Fitting a minibinder to a MepB domain protein

The binder in this run covered a surface of strands, loops and a stretch of helix on a MepB domain containing protein from Bacteroidota. Aromatic and aliphatic side chains shared that surface with several lysines and arginines and a few acidic residues. Every structure and binding outcome here was computed, not measured.

Target sequence: METSTIWSANTIHKDLLEAKEQLYDTCNLDCTQPIAEAESADYGAYTFKINKQAVVYRVAKITPTKVGQFVTLWKRSEKGPIAPFEITDDIDLFIVSTRNDSHFGQFIFPKSVLHQKGILSDDKKEGKRAIRVYPPWDNTTSKQAQKTQQWQLDYFVTIPSDKPADLDLIKKLIP

Starting binder, 63 residues: MSEEEIEEAIERAMKRIARAEMRHGSSSSSSKRYTPAQRAELDALFEELQDLQDELEDILESQ

A model of the two together, with the target as the first chain:
């Protein structure tokens, strides 16, 4: 039985609505109403909570000359300039949706993973304001891209999902 | 590209980002948010920097 909050849908990006209907609701995840981040609207930017975990959501873009999908991932600092997210930010998960013609899915990254990979800032090292993600349908050929795809796919769920392993992964990533 | 050439390209990309951020801060003295055009310029520079950093990592891992 579905227990998820009903979203006011008239301004929410279609990819996030699809993820809610096809993944979050079917896994009985409790999702709050997404709050749009207008400055990053080209990347479908929202914040919300899933099962009390704070989420930053983005939609990646296909770029015409390079495999992989590009997404900016930054915040406004208190001083005004944009900056990478920090390990100390009150965010638990970073979700990046990806789409090709007939494929759709998303990466569900715990912040610790993005910190380990140098994407989130800490006291000693500045993170990144953009990344590439490599869903399973992208054919990577360079060593760097293959290595990146390999670890990223540990956090990837196809939507809609009907595999038991995806349910186990969701329970692990979103307790 | 050689490792040195990529490192130089990374440095140039970082300088272009810094200059773009400085220009946009000056032109938006009453607002902290970027316009869509300023955002598009920065996004293109961030993509270039990310791609160069990936290429450098690939070269270093091949050695």
């Amino acid at each position: 039985m579905e227990t998820s909050t009903i979203w006011s849908a008239n301004t929410i990006h279609k990819d996030l609505l699809e993820a809610k209907e096809q993944l979050y609701d079917t896994c009985n995840l409790d999702c709050t109403q997404p709050i749009a981040e207008a400055e990053s609207a080209d990347y479908g930017a929202y914040t919300f909570k899933i099962n009390k975990q704070a989420v930053v959501y983005r939609v990646a873009k296909i770029t015409p000359t390079k495999v992989g999908q590009f997404v900016t991932l930054w915040k406004r600092s208190e001083k005004g300039p944009i900056a990478p997210f920090e390990i100390t930010d009150d965010i638990d998960l970073f979700i990046v949706s990806t789409r090709n013609d007939s494929h759709f899915g998303q990466f569900i990254f715990p912040k610790s993973v993005l910190h380990q990979k140098g994407i989130l800032s800490d006291d000693k090292k500045e993170g990144k304001r953009a990344i590439r993600v490599y869903p399973p349908w992208d054919n990577t050929t360079s060593k760097q891209a293959q290595k990146t795809q390999q670890w990223q796919l540990d956090y990837f769920v196809t939507i809609p999902s009907d595999k038991p392993a995806d349910l186990d992964l969701i329970k692990k990533l979103i307790p | 590209m050689s490792e040195e050439e990529i490192e130089e390209a990374i440095e140039r990309a970082m300088k272009r980002i810094a200059r773009a951020e400085m220009r946009h801060g000056s032109s938006s003295s009453s607002s902290k948010r970027y316009t869509p055009a300023q955002r598009a310029e920065l996004d293109a520079l961030f993509e270039e920097l990310q791609d160069l950093q990936d290429e450098l990592e690939d070269i270093l891992e091949s050695q």

The binder had two helices joined by a loop, and the second helix made most of the contacts. Below, target residues are always marked as the target's, and all others belong to the binder. Each round began from the best design so far, and only predicted improvements were kept.

In round 1, the D43->R variant's predicted affinity sank far below that of the starting design. D43, on the second helix, had rested against target Y43 and hydrogen bonded to it. With arginine, the binder could not be placed reliably, perhaps because a long, positive side chain did not fit there.

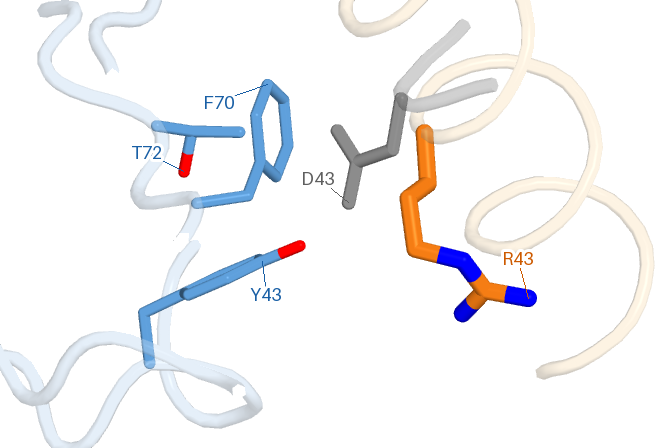
D43->R beside target Y43, F70 and T72, with the old side chain gray, the new one orange and target residues blue. Only one of the repeated predictions is pictured each time, with dashes for its possible hydrogen bonds; the text counts only contacts that most of the models share.

Round 2 tried D43->Q, and modelled binding held about steady. Glutamine still lay against target Y43 but hydrogen bonded to target D42, while nearby R39 traded several contacts for a salt bridge to that same aspartate. Position 43 apparently did not need a negative charge.

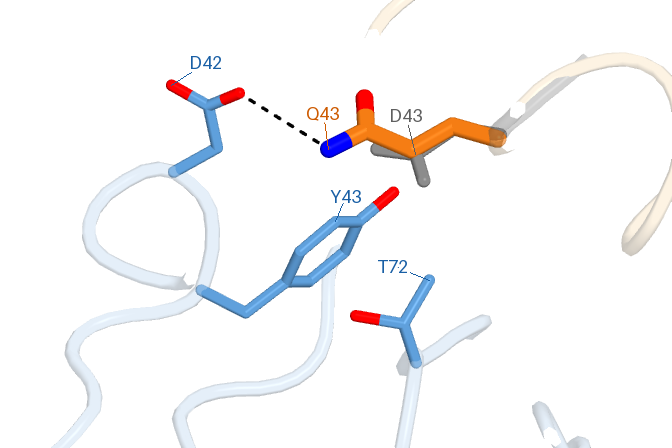
D43->Q with target D42, Y43 and T72.

With E47->G/E61->P in round 3, the complex was predicted to be less stable. Glycine gave up contacts with target T63 and R132 and only grazed target F70, while proline lost the salt bridge to target K147. Both residues also tend to destabilize helices, so either could have been responsible.

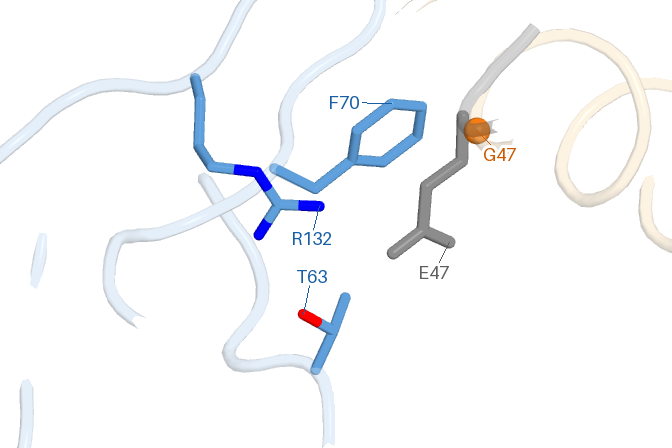
E47->G with target T63, F70 and R132.

Round 4 assessed Y34->S, which was predicted to bind more strongly than the starting design and was kept. In the binder's loop, tyrosine had leaned on target R76 and I82. Serine gave that up, retained the backbone hydrogen bond to target E39 and added a side-chain bond to it. A small hydroxyl group may have suited this polar spot better than a bulky ring.

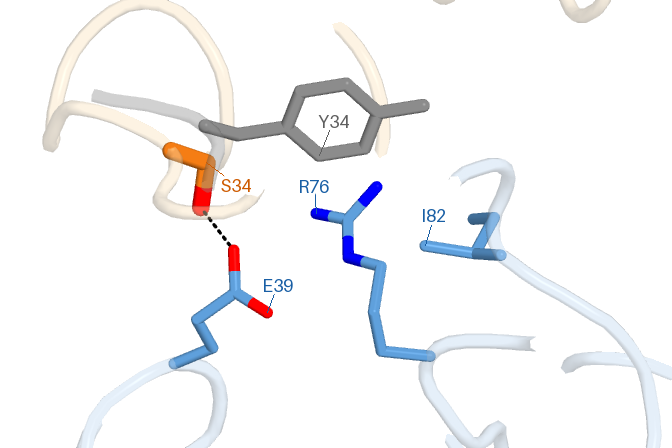
Y34->S with target E39, R76 and I82.

After H24->Q in round 5, computed affinity was on a par with the best design so far. Histidine, on the first helix, had made no lasting contact, whereas glutamine hydrogen bonded to target R76. Such a bond may gain little when it merely replaces bonds to water.

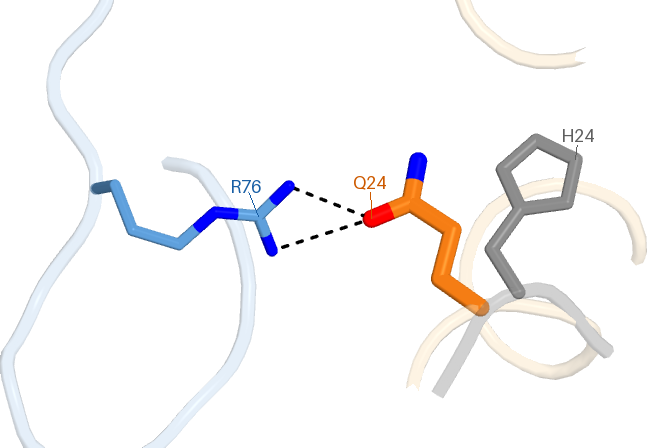
H24->Q with target R76.

In round 6, the D51->Q variant's expected affinity fell far below the best design so far. D51, on the second helix, had formed salt bridges with target K66 and R132. Glutamine still touched the lysine but lost both bridges, and the binder shifted. This suggested that the negative charge anchored the helix.

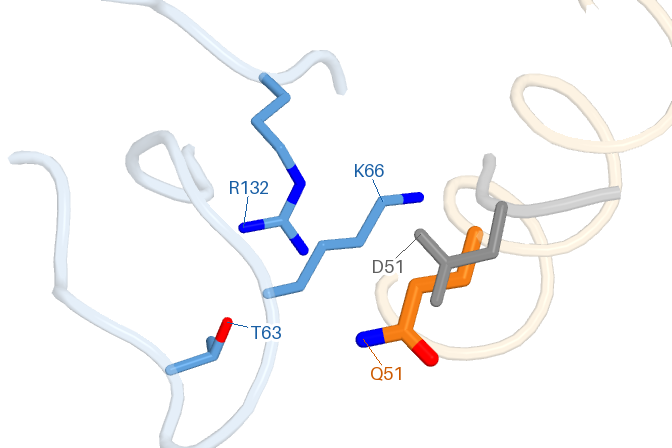
D51->Q with target T63, K66 and R132.

Round 7 tried D54->Q/E57->R, and modelled binding dropped sharply. Both original residues had lain against target Q144, and D54 also had a hydrogen bond to it and a salt bridge to target K66. The variant had no dependable placement. Removing acids and adding a positive charge near target lysines was a plausible cause, though the substitutions were not tested separately.

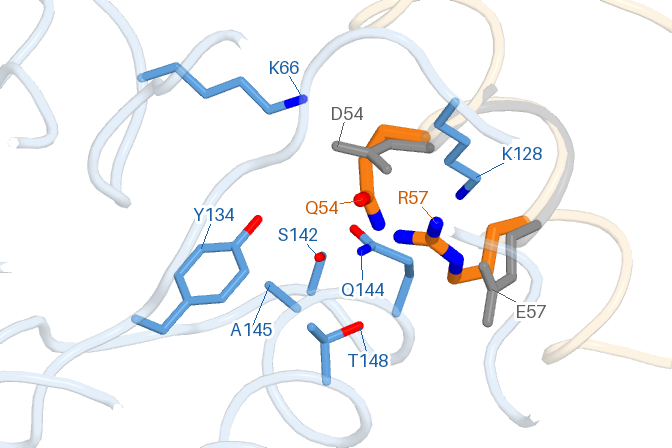
D54->Q/E57->R laid onto the earlier design's pose, with target K66, K128 and Q144 among the residues drawn.

Once the binder acquired E21->K/E61->R in round 8, the complex was expected to be much less stable. E21, on the first helix, had hydrogen bonded to the backbone of target I82, and E61, near the end of the second, had paired with target K147. No convincing arrangement emerged, possibly because this largely basic surface repelled the reversed charges.

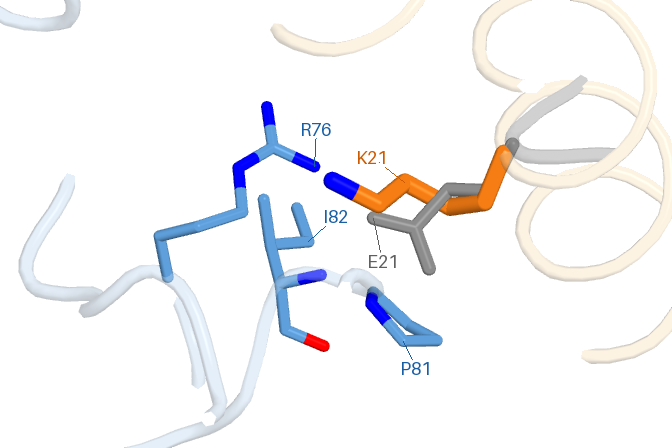
E21->K laid onto the earlier design's pose, with target R76, P81 and I82.

Round 9 assessed E21->P, which was predicted to bind less strongly than the best design so far. The hydrogen bond and packing with target I82 disappeared, and nothing replaced them. Proline, lacking a backbone amide hydrogen, may also have disturbed the first helix.

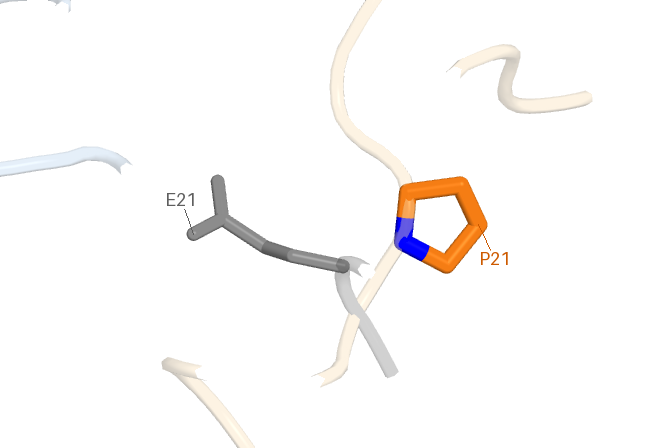
E21->P with the old binder laid onto the new pose and no target residue close enough to draw.

After E47->R in round 10, predicted affinity was roughly unchanged. Arginine lost the salt bridge to target R132 but still lay against target F70, and E61 picked up a contact with target K143. Charge seemed to matter much less here than at position 51.

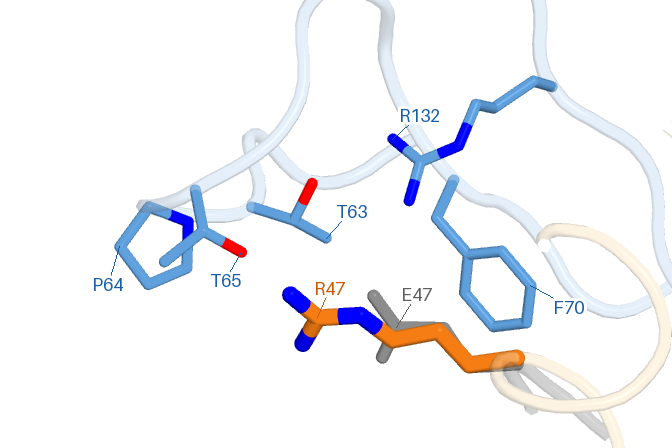
E47->R with target T63, P64, T65, F70 and R132.

In round 11, the Q50->Y variant's computed affinity stayed about level with the best design so far. Midway along the second helix, glutamine had only brushed target A130 and I131. Tyrosine pressed against target K128 and A130 and hydrogen bonded to the backbone of target R129. Losses elsewhere may have offset this, as F46 left target W74 and D54 lost its bridge to target K66.

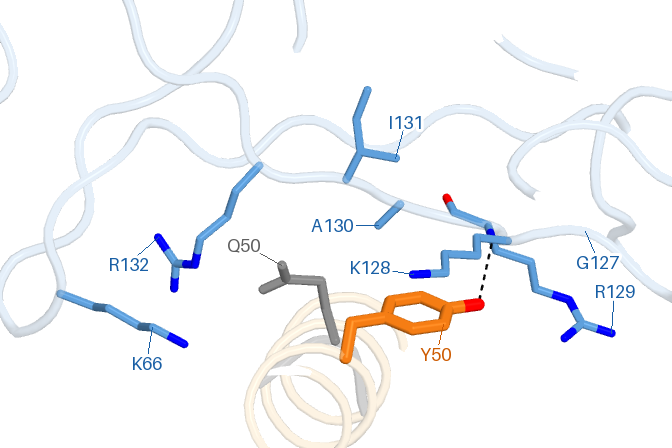
Q50->Y with target K66 and target residues G127 through R132.

Round 12 tried E47->A, and modelled binding dropped. Alanine still touched target F70 but could not pair with target R132. Since arginine had lost that bridge without penalty, the likelier need was a long side chain to cover the aromatic ring.

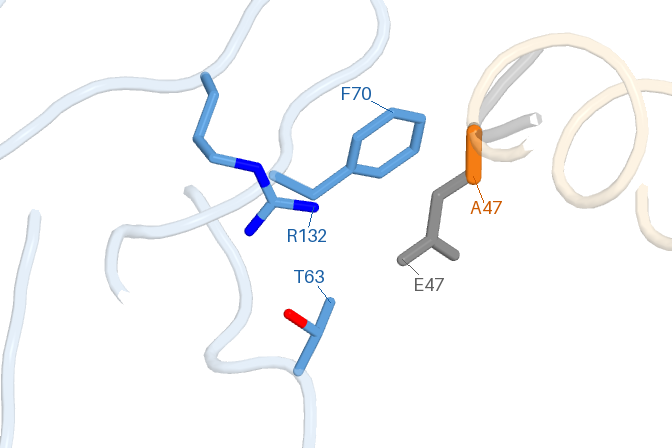
E47->A with target T63, F70 and R132.

With F46->R in round 13, the complex was predicted to be far less stable. From the second helix, phenylalanine had nestled among target W74, I82 and R129. The variant could not be positioned with confidence, probably because it put a positive charge into a greasy site beside another arginine.

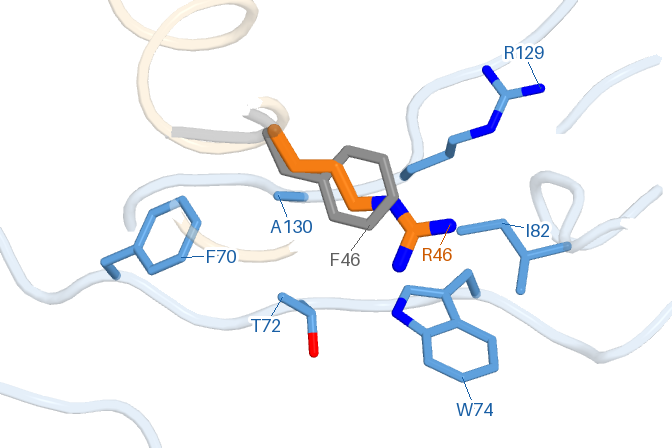
F46->R laid onto the earlier design's pose, with target W74, I82 and R129 among the residues drawn.

Round 14 assessed R39->I, which was predicted to bind more strongly and was carried forward with S34. Early in the second helix, arginine had been resting only on target E39, whereas isoleucine reached target W74 too. Its neighbours also changed partners, with S34 now hydrogen bonding to target R76 and D43 to target W74. A compact hydrophobic side chain probably made a better match for the tryptophan.

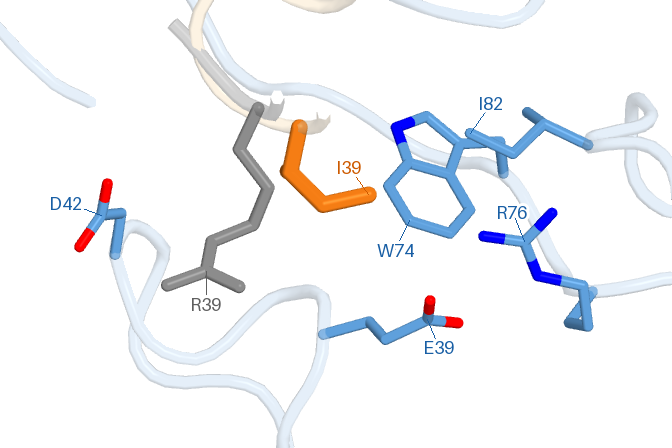
R39->I with target E39, D42, W74, R76 and I82.

After D43->N/D58->Y in round 15, the binder showed a predicted gain in affinity, and both substitutions were kept. Asparagine preserved the contacts with target T72 and W74. Late in the second helix, tyrosine replaced hydrogen bonds to the backbone of target K143 and Q144 with broader packing across target K143, Q144 and K147. D54 and E57 also formed salt bridges to target K128, while D54 lost its bridge to target K66. The contacts changed more at position 58 than at 43, but neither substitution was tested alone.

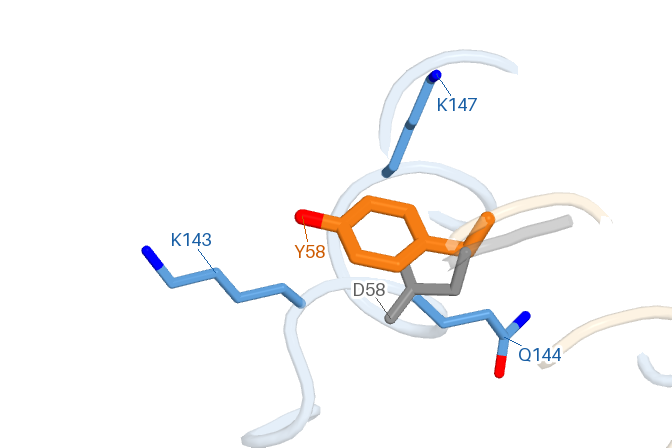
D58->Y with the old binder laid onto the new pose, beside target K143, Q144 and K147.

In round 16, the E21->D/G25->R variant's predicted affinity sank far below the best design so far. On the first helix, E21 had by then only skimmed target I82, and G25 had no stable contact. Aspartate engaged target I82 and paired with target R76, while arginine lay on target G80 and P81, close to the positive charge of target R76. N43, D54 and Y58 each lost a contact. Repulsion may have unsettled the interface, but the effects of the pair could not be separated.

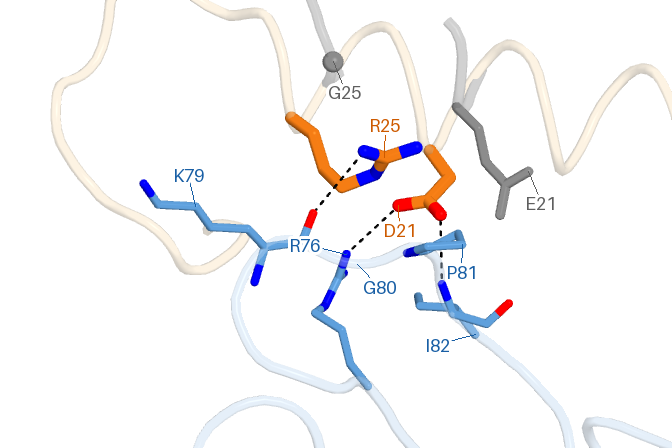
E21->D/G25->R with target R76, K79, G80, P81 and I82.

The best design overall came from round 15. It carried Y34->S/R39->I/D43->N/D58->Y, had a confidently modelled interface and was predicted to bind far better than the start.

Final sequence: MSEEEIEEAIERAMKRIARAEMRHGSSSSSSKRSTPAQIAELNALFEELQDLQDELEYILESQ

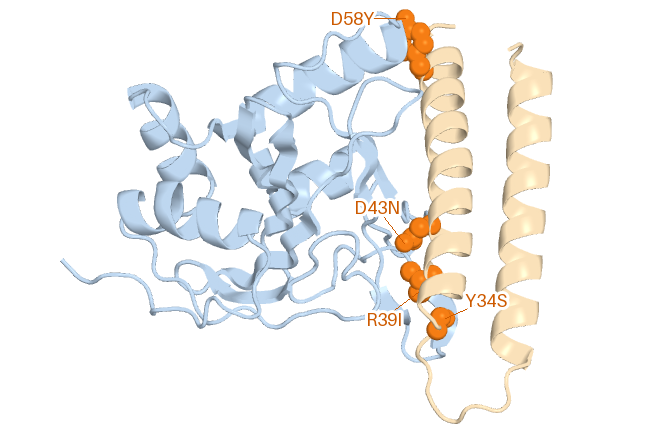
The whole final complex, with the target pale blue, the binder pale orange and the side chains that differ from the start as orange spheres.

For this target, the predictions favored a second helix that combined hydrophobic packing with well-placed acids. The clearest needs were a hydrophobic ring at position 46, against target W74 and I82, and an acid at 51, between target K66 and R132. They also favored isoleucine at 39, a long side chain at 47 over target F70, and a small polar residue at loop position 34. A modest polar residue suited 43, and tyrosine at 58 was favored together with asparagine there. Acids at 54, 57 and 61 complemented target K128 and K147, though they were only changed in pairs of substitutions, while extra contacts from 24 and 50 brought no clear benefit. The predictions argued against arginine at 43 or 46, a neutral amide at 51, very short side chains at 47, proline in the helices, and paired substitutions that added positive charge near the target's lysines and arginines.